# A nanobody against a ubiquitin-like domain from Roseburia

A tyrosine at the end of a helix marked this site on the ubiquitin-like domain-containing protein from Roseburia, offering a hydrogen-bonding partner beside a nonpolar surface and the exposed edge of a strand. All structures and outcomes described here were computed, so each gain or loss in binding is a prediction and not a measurement.

Target sequence: MEEKVVVEFINDMKQTHVDLEIPLEITANDLVLALNEAYGLGMDTDNIFSCYLVAENPIAFLRGNKTLKEFGIRNGSYIIYRRA

Starting nanobody: QVQLQESGGGLVQAGGSLTLSCAVSGLTFSSSVMGWFRQAPGKEREFVAAIAINVGITYYTDSVKGRFTISRDNAKNTVFLQMNSLKPEDTAVYYCAARRFNSDGLDSPNDDYTYWGQGTQVTVSS

This is the structural model for those sequences.
């Protein structure tokens, strides 16, 4: 059974937000790659370990090979794209 | 040579369930966004649900949240729509659709989708 949570994805560059259901077993790098592709965020994923998304509830920088479950992502978390 | 073929439609009583399937060929399935749309008689086609195939991130229109579940089986190149607690208002032709990468996200309108199936009828009797 794939465990999913509802998060609010905020694209601060476009001033948009959307509720997405995201599996907890994927890694932060998987999430970064997927949202970058799906939303055309413009991240330079050739250097994936320098790419991140900001989380709130809990506060975290989502990057690397830990799973979203390991970061503590849960229903009601925010995942935020801001330009560096 | 991209083919999307829906199946699983039919007649069901209100409160019932159906599972729609969409078999996909001729497209790189794992790098696709797949969606379900529906069109009731005399109405515009409307978005129902989408899934980013590689990671399983999903998005739903408000009227189906909690009742419908979009999923996929990557080994079979198949997308599903599990429809529970069906209402007469869900009566429509349901279309499977696919798009390649673009910048409009999972919540994009139907003009982003390039490939479409033929549709399968779902009829919910009261």

With residues numbered sequentially along each chain, not by an antibody scheme, that tyrosine was Y39. It formed hydrogen bonds with D107 and the backbone of L106 in the binder's CDR3 loop. The binder's CDR2 followed the target strand: T58 paired backbone to backbone with target E21, while I57 and Y59 covered target V18, L20 and I22. Each candidate was made from the incumbent, the best design up to that point, and compared with it.

## The loops facing the helix

R99G, in the binder's CDR3, came out far behind the starting design in the prediction. The arginine had made no lasting contact with the target, yet with glycine there the binder could not be placed reliably. Contacts did not explain the loss, though the arginine may have helped hold the loop in shape.

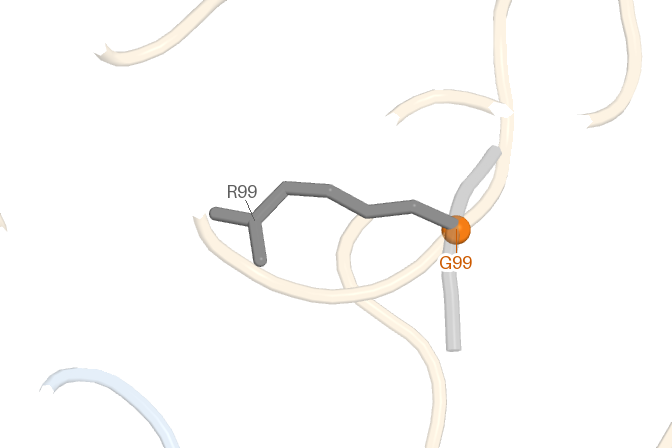
R99G, with the variant laid onto the earlier design's pose, the old side chain in gray and the new residue in orange; target residues, blue in other close-ups, were too distant to be drawn. These views use one predicted model apiece and draw its polar contacts as dashes; the discussion ignores those that don't recur across predictions.

A52L, in CDR2, put its candidate far ahead. Alanine had found no steady partner, whereas leucine rested against A38 on the target helix. A helical alanine leaves a low, nonpolar patch, and the longer side chain probably filled the space above it. This candidate became the incumbent, and L52 was carried forward.

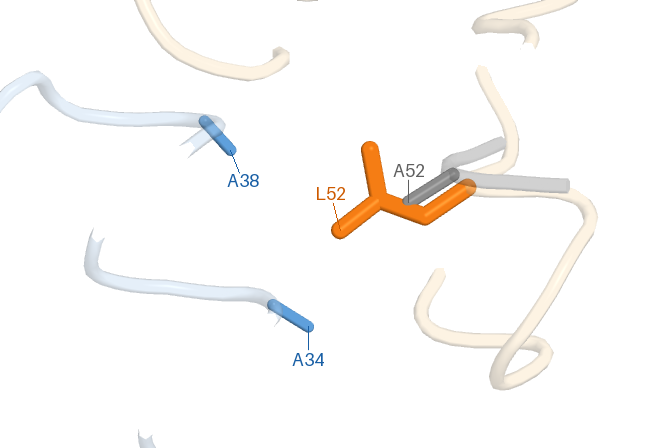
A52L, shown with target A34 and A38.

The CDR3 change L106W fell far behind the new incumbent. In that design the leucine only grazed target A38 and Y39, and with tryptophan no dependable complex emerged. Light contact need not mean spare room, and the large, rigid ring may have crowded the interface or its own loop.

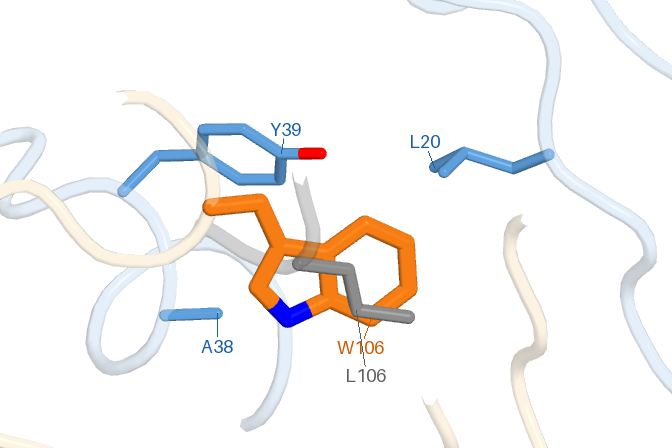
L106W, shown with target L20, A38 and Y39.

## CDR2 and the strand edge

With G56I, the candidate finished far behind. The binder's glycine had made a backbone hydrogen bond to target K4, while the isoleucine variant had no well-defined position on the target. Glycine can adopt backbone angles that a β-branched residue resists, and this part of CDR2 may have depended on them.

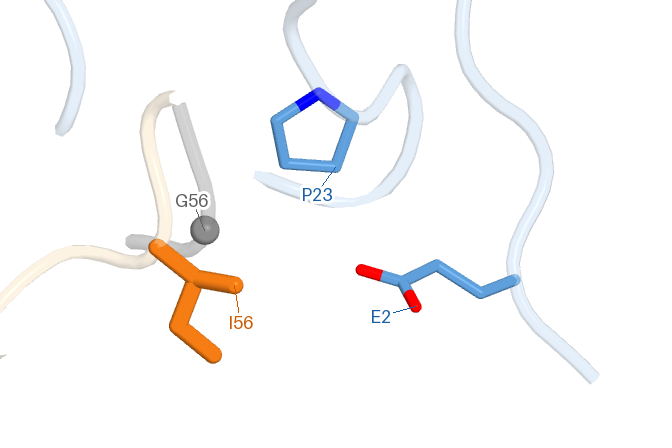
G56I, shown with target E2 and P23.

T58E in CDR2 and N102H in CDR3, made together, came out far behind in the prediction. E58 kept threonine's backbone bond to target E21 and formed a salt bridge with target K4, but it also brought its negative charge close to that of E21. H102 brushed target E37, where asparagine had made no steady contact. Elsewhere, binder K65 gained a salt bridge to target D19, and binder D107 lost its hydrogen bond to Y39. Charge repulsion was a plausible cost, although neither change was tested alone.

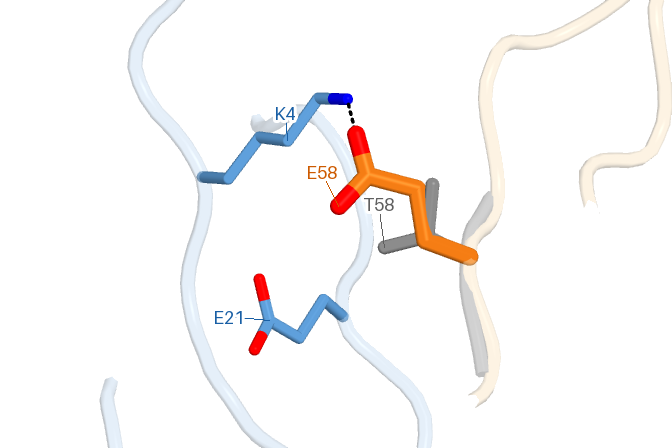
T58E, shown with target K4 and E21.

Y59N left its candidate behind the incumbent. The CDR2 tyrosine had lain across target V18 and L20. Asparagine instead made a hydrogen bond to the backbone of target D19, and the bond from binder D107 to Y39 disappeared. A small polar group was apparently a poor exchange for a ring that covered nonpolar side chains.

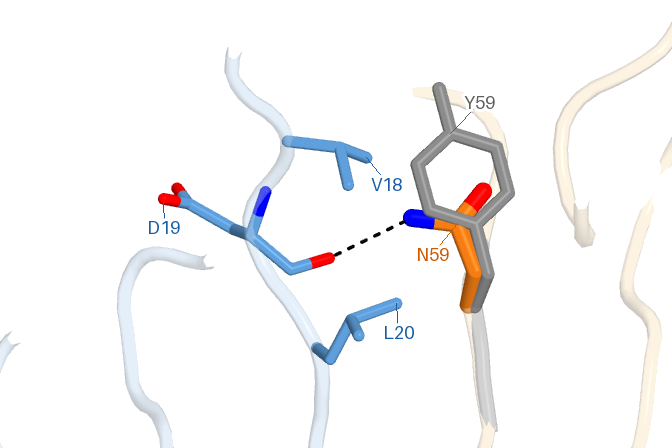
Y59N, shown with target V18, D19 and L20.

## CDR3 at the end of the helix

The prediction put S103N about level with the incumbent, and the change was not kept. The binder's serine had skimmed target K14, A38, Y39 and G40, while asparagine settled more closely against G40. The position seemed to accept either small polar residue, with no clear reward for the closer contact.

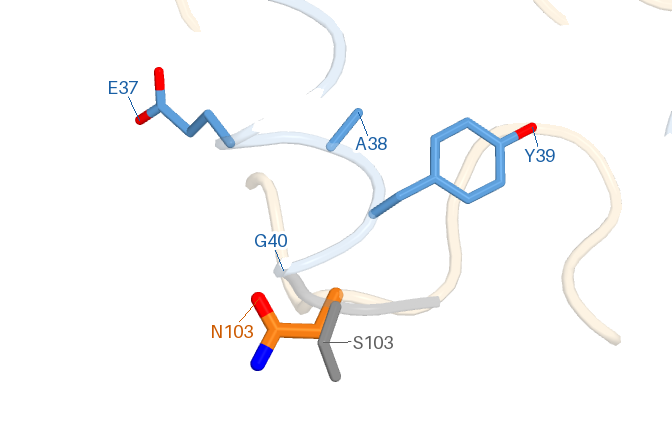
S103N, shown with target E37, A38, Y39 and G40.

G105R came out far behind. The glycine had joined CDR3 to target A38 through a hydrogen bond between backbones, whereas arginine made only glancing contact with Y39. Binder D107 also lost its hold on target V18 and Y39. New contacts, from binder V55, R99 and D104 to target D30, A38 and K14 respectively, did not compensate. The pattern suggested that the loop had shifted to accommodate a side chain.

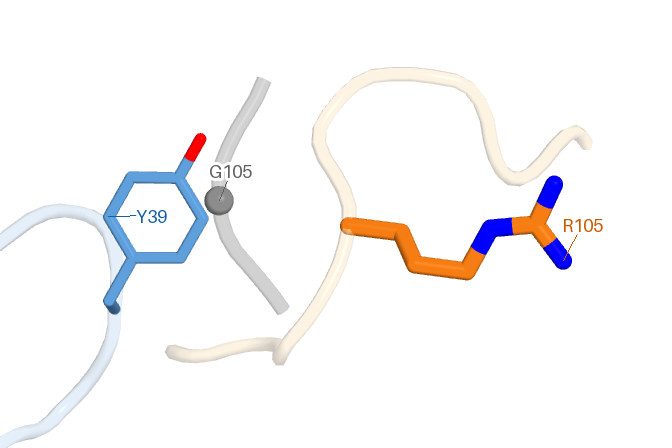
G105R, shown with target Y39 and with the old binder laid onto the new pose.

## CDR2 between strand and helix

The candidate carrying G56P ended far behind in the prediction. Glycine's backbone bond to target K4 gave way to faint contacts with K4, E21 and P23. Binder V55, I57 and T58 gained contacts, but the salt bridge between framework R72 and target E2 was lost. Proline, like isoleucine, restricts the backbone, which again pointed to a need for glycine's freedom or small size.

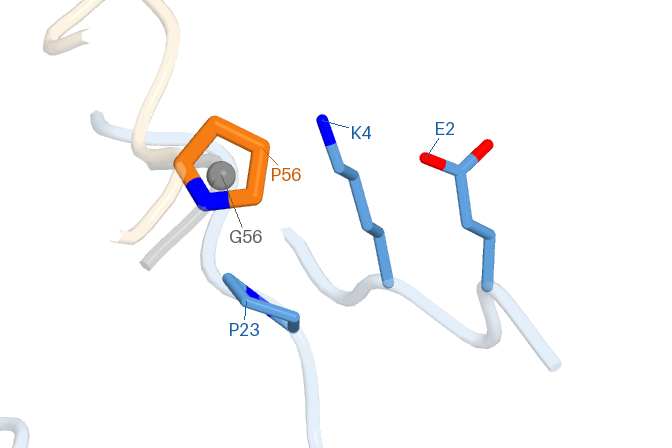
G56P, shown with target E2, K4 and P23.

L52Q came out behind. The binder's glutamine lay against target A34 instead of A38, where leucine had rested, and binder D107 lost its bond to Y39. Glutamine was long enough to reach the helix, so its polar amide was probably the poorer match for a surface of alanine methyl groups.

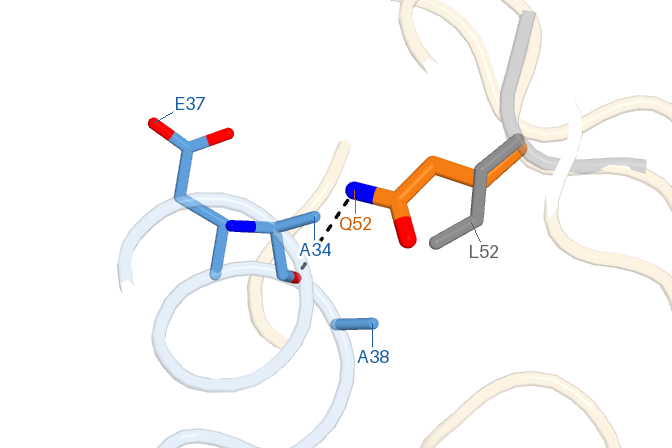
L52Q, shown with target A34, E37 and A38.

T58Y placed its candidate far behind the incumbent. Threonine had paired with the backbone of target E21, but the tyrosine variant yielded no trustworthy arrangement of the two proteins. That bond needs no particular side chain, so the likely difficulty was fitting a bulky ring beside the paired strands.

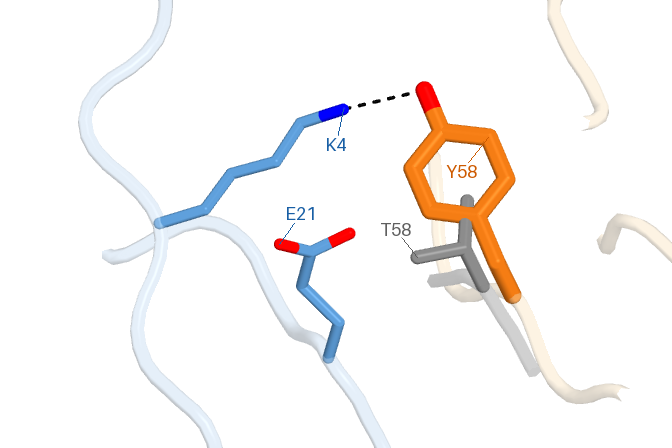
T58Y, shown with target K4 and E21.

## Both loops along the helix face

Together, V55N in CDR2 and D104E in CDR3 fell far behind. The valine had nestled against target I26 and A34, and the aspartate had lightly met A38 and Y39. After the changes, the binder's placement was uncertain. Putting an amide on a nonpolar patch could have been costly, but the two effects could not be separated.

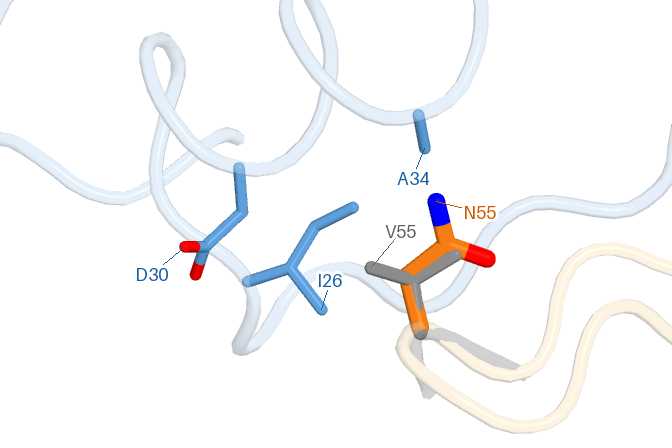
V55N, shown with target I26, D30 and A34 and with the variant laid onto the earlier design's pose.

In the prediction, G105L trailed far behind. Like arginine, leucine gave up the backbone bond to target A38 for a slight touch on Y39, and binder D107 came away from V18 and Y39. Salt bridges appeared from binder K65 and D104 to target D19 and K14, as did a hydrogen bond from binder R99 to A38. Because charged and nonpolar replacements did similar damage, the loss of glycine itself was the probable cause.

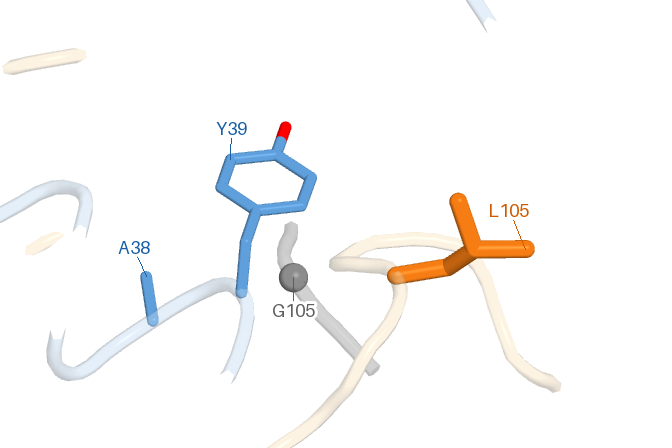
G105L, shown with target A38 and Y39.

## The margins of the strand and helix

G56P combined with S103D also came out far behind. In the incumbent, G56 bonded to target K4 and S103 lay loosely near the end of the helix, but this candidate could not be positioned with any certainty. Proline alone had already brought a large loss, so the result said little about the aspartate.

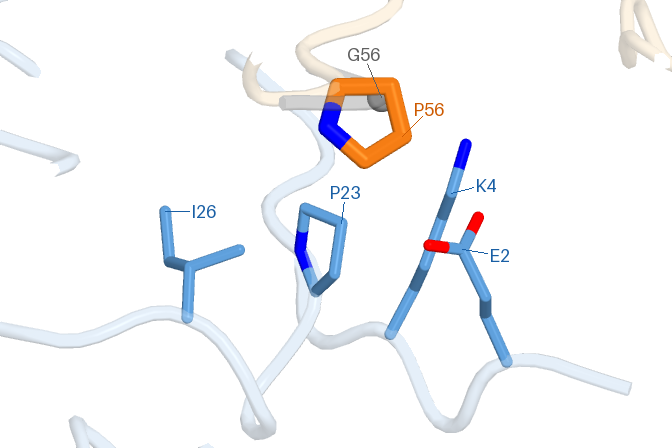
G56P, shown with target E2, K4, P23 and I26 and with the variant laid onto the earlier design's pose.

T58A came out far ahead in the prediction and joined L52 in a new incumbent. Alanine preserved the backbone bond to target E21, and the binder's framework Y60 gained a hydrogen bond to that same residue, although the bond from G56 to target K4 dropped out. A smaller side chain may have let E21 settle toward Y60. That reading also fitted the poor showing of the candidates with larger glutamate or tyrosine here.

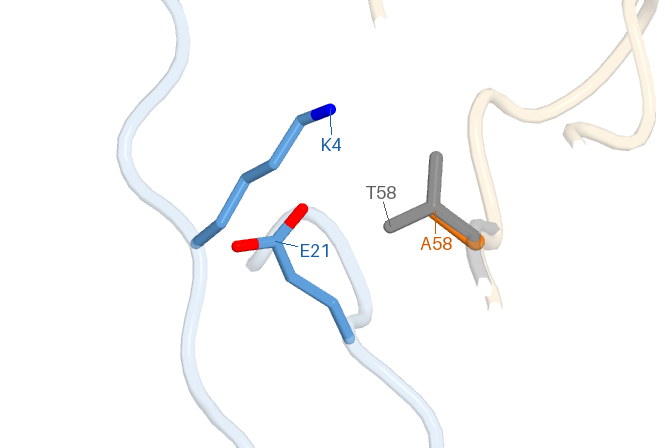
T58A, shown with target K4 and E21.

S32Y in CDR1 and F101A in CDR3 together moved their candidate ahead, and both were kept. Position 32 made no steady target contact as either serine or tyrosine, and alanine at 101 still lay against target E37, as phenylalanine had. The new feature was a hydrogen bond from binder S31 to E37. Removing the phenyl ring may have opened access to the glutamate, or the tyrosine may have repositioned CDR1, but neither change could be credited alone.

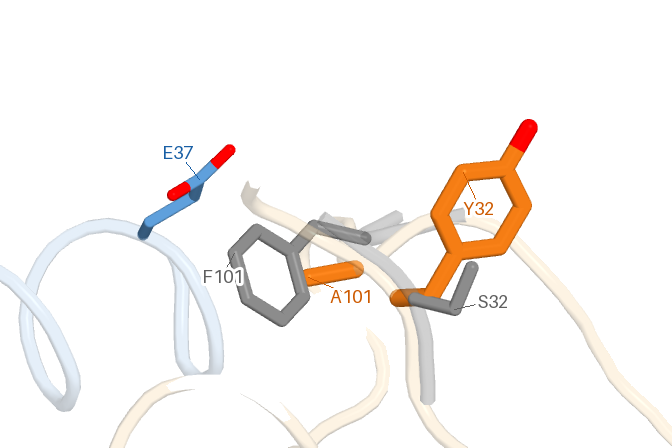
F101A and S32Y, shown with target E37.

## The interface as a whole

The best design carried S32Y, A52L, T58A and F101A. It came out far ahead of the start in the prediction, with a confidently modelled interface in which binder L52 rested against target A34 and the bond from G56 to target K4 was present again.

Final nanobody: QVQLQESGGGLVQAGGSLTLSCAVSGLTFSSYVMGWFRQAPGKEREFVAAILINVGIAYYTDSVKGRFTISRDNAKNTVFLQMNSLKPEDTAVYYCAARRANSDGLDSPNDDYTYWGQGTQVTVSS

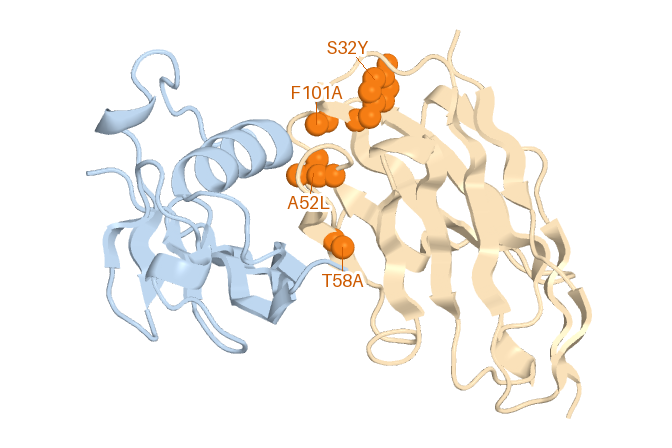
The whole final complex, with the target in pale blue, the binder in pale orange and the side chains that differ from the start as orange spheres.

The predictions favored a binder that covered the target's nonpolar strand and helix surfaces with CDR2. Leucine was preferred at 52, against the helical alanines, and the tyrosine ring at 59, over target V18 and L20. Binder V55 and I57 completed that cover, though neither was varied alone. At 58, where the backbone bonded to target E21, small alanine did best. Glycine was favored at 56 and 105, where the backbone met target K4 and A38.

Polar contacts surrounded this core, linking binder S31 to target E37, Y60 to E21, R72 to E2, and both D107 and the L106 backbone to Y39. Every candidate seen to lose the D107 bond fell behind, even when it gained salt bridges elsewhere. Alanine sufficed at 101, at least alongside Y32. The predictions disfavored bulky rings at 58 and 106, polar amides at 52 and 59, replacement of either interface glycine, removal of the R99 side chain and, less certainly, a negative charge beside target E21.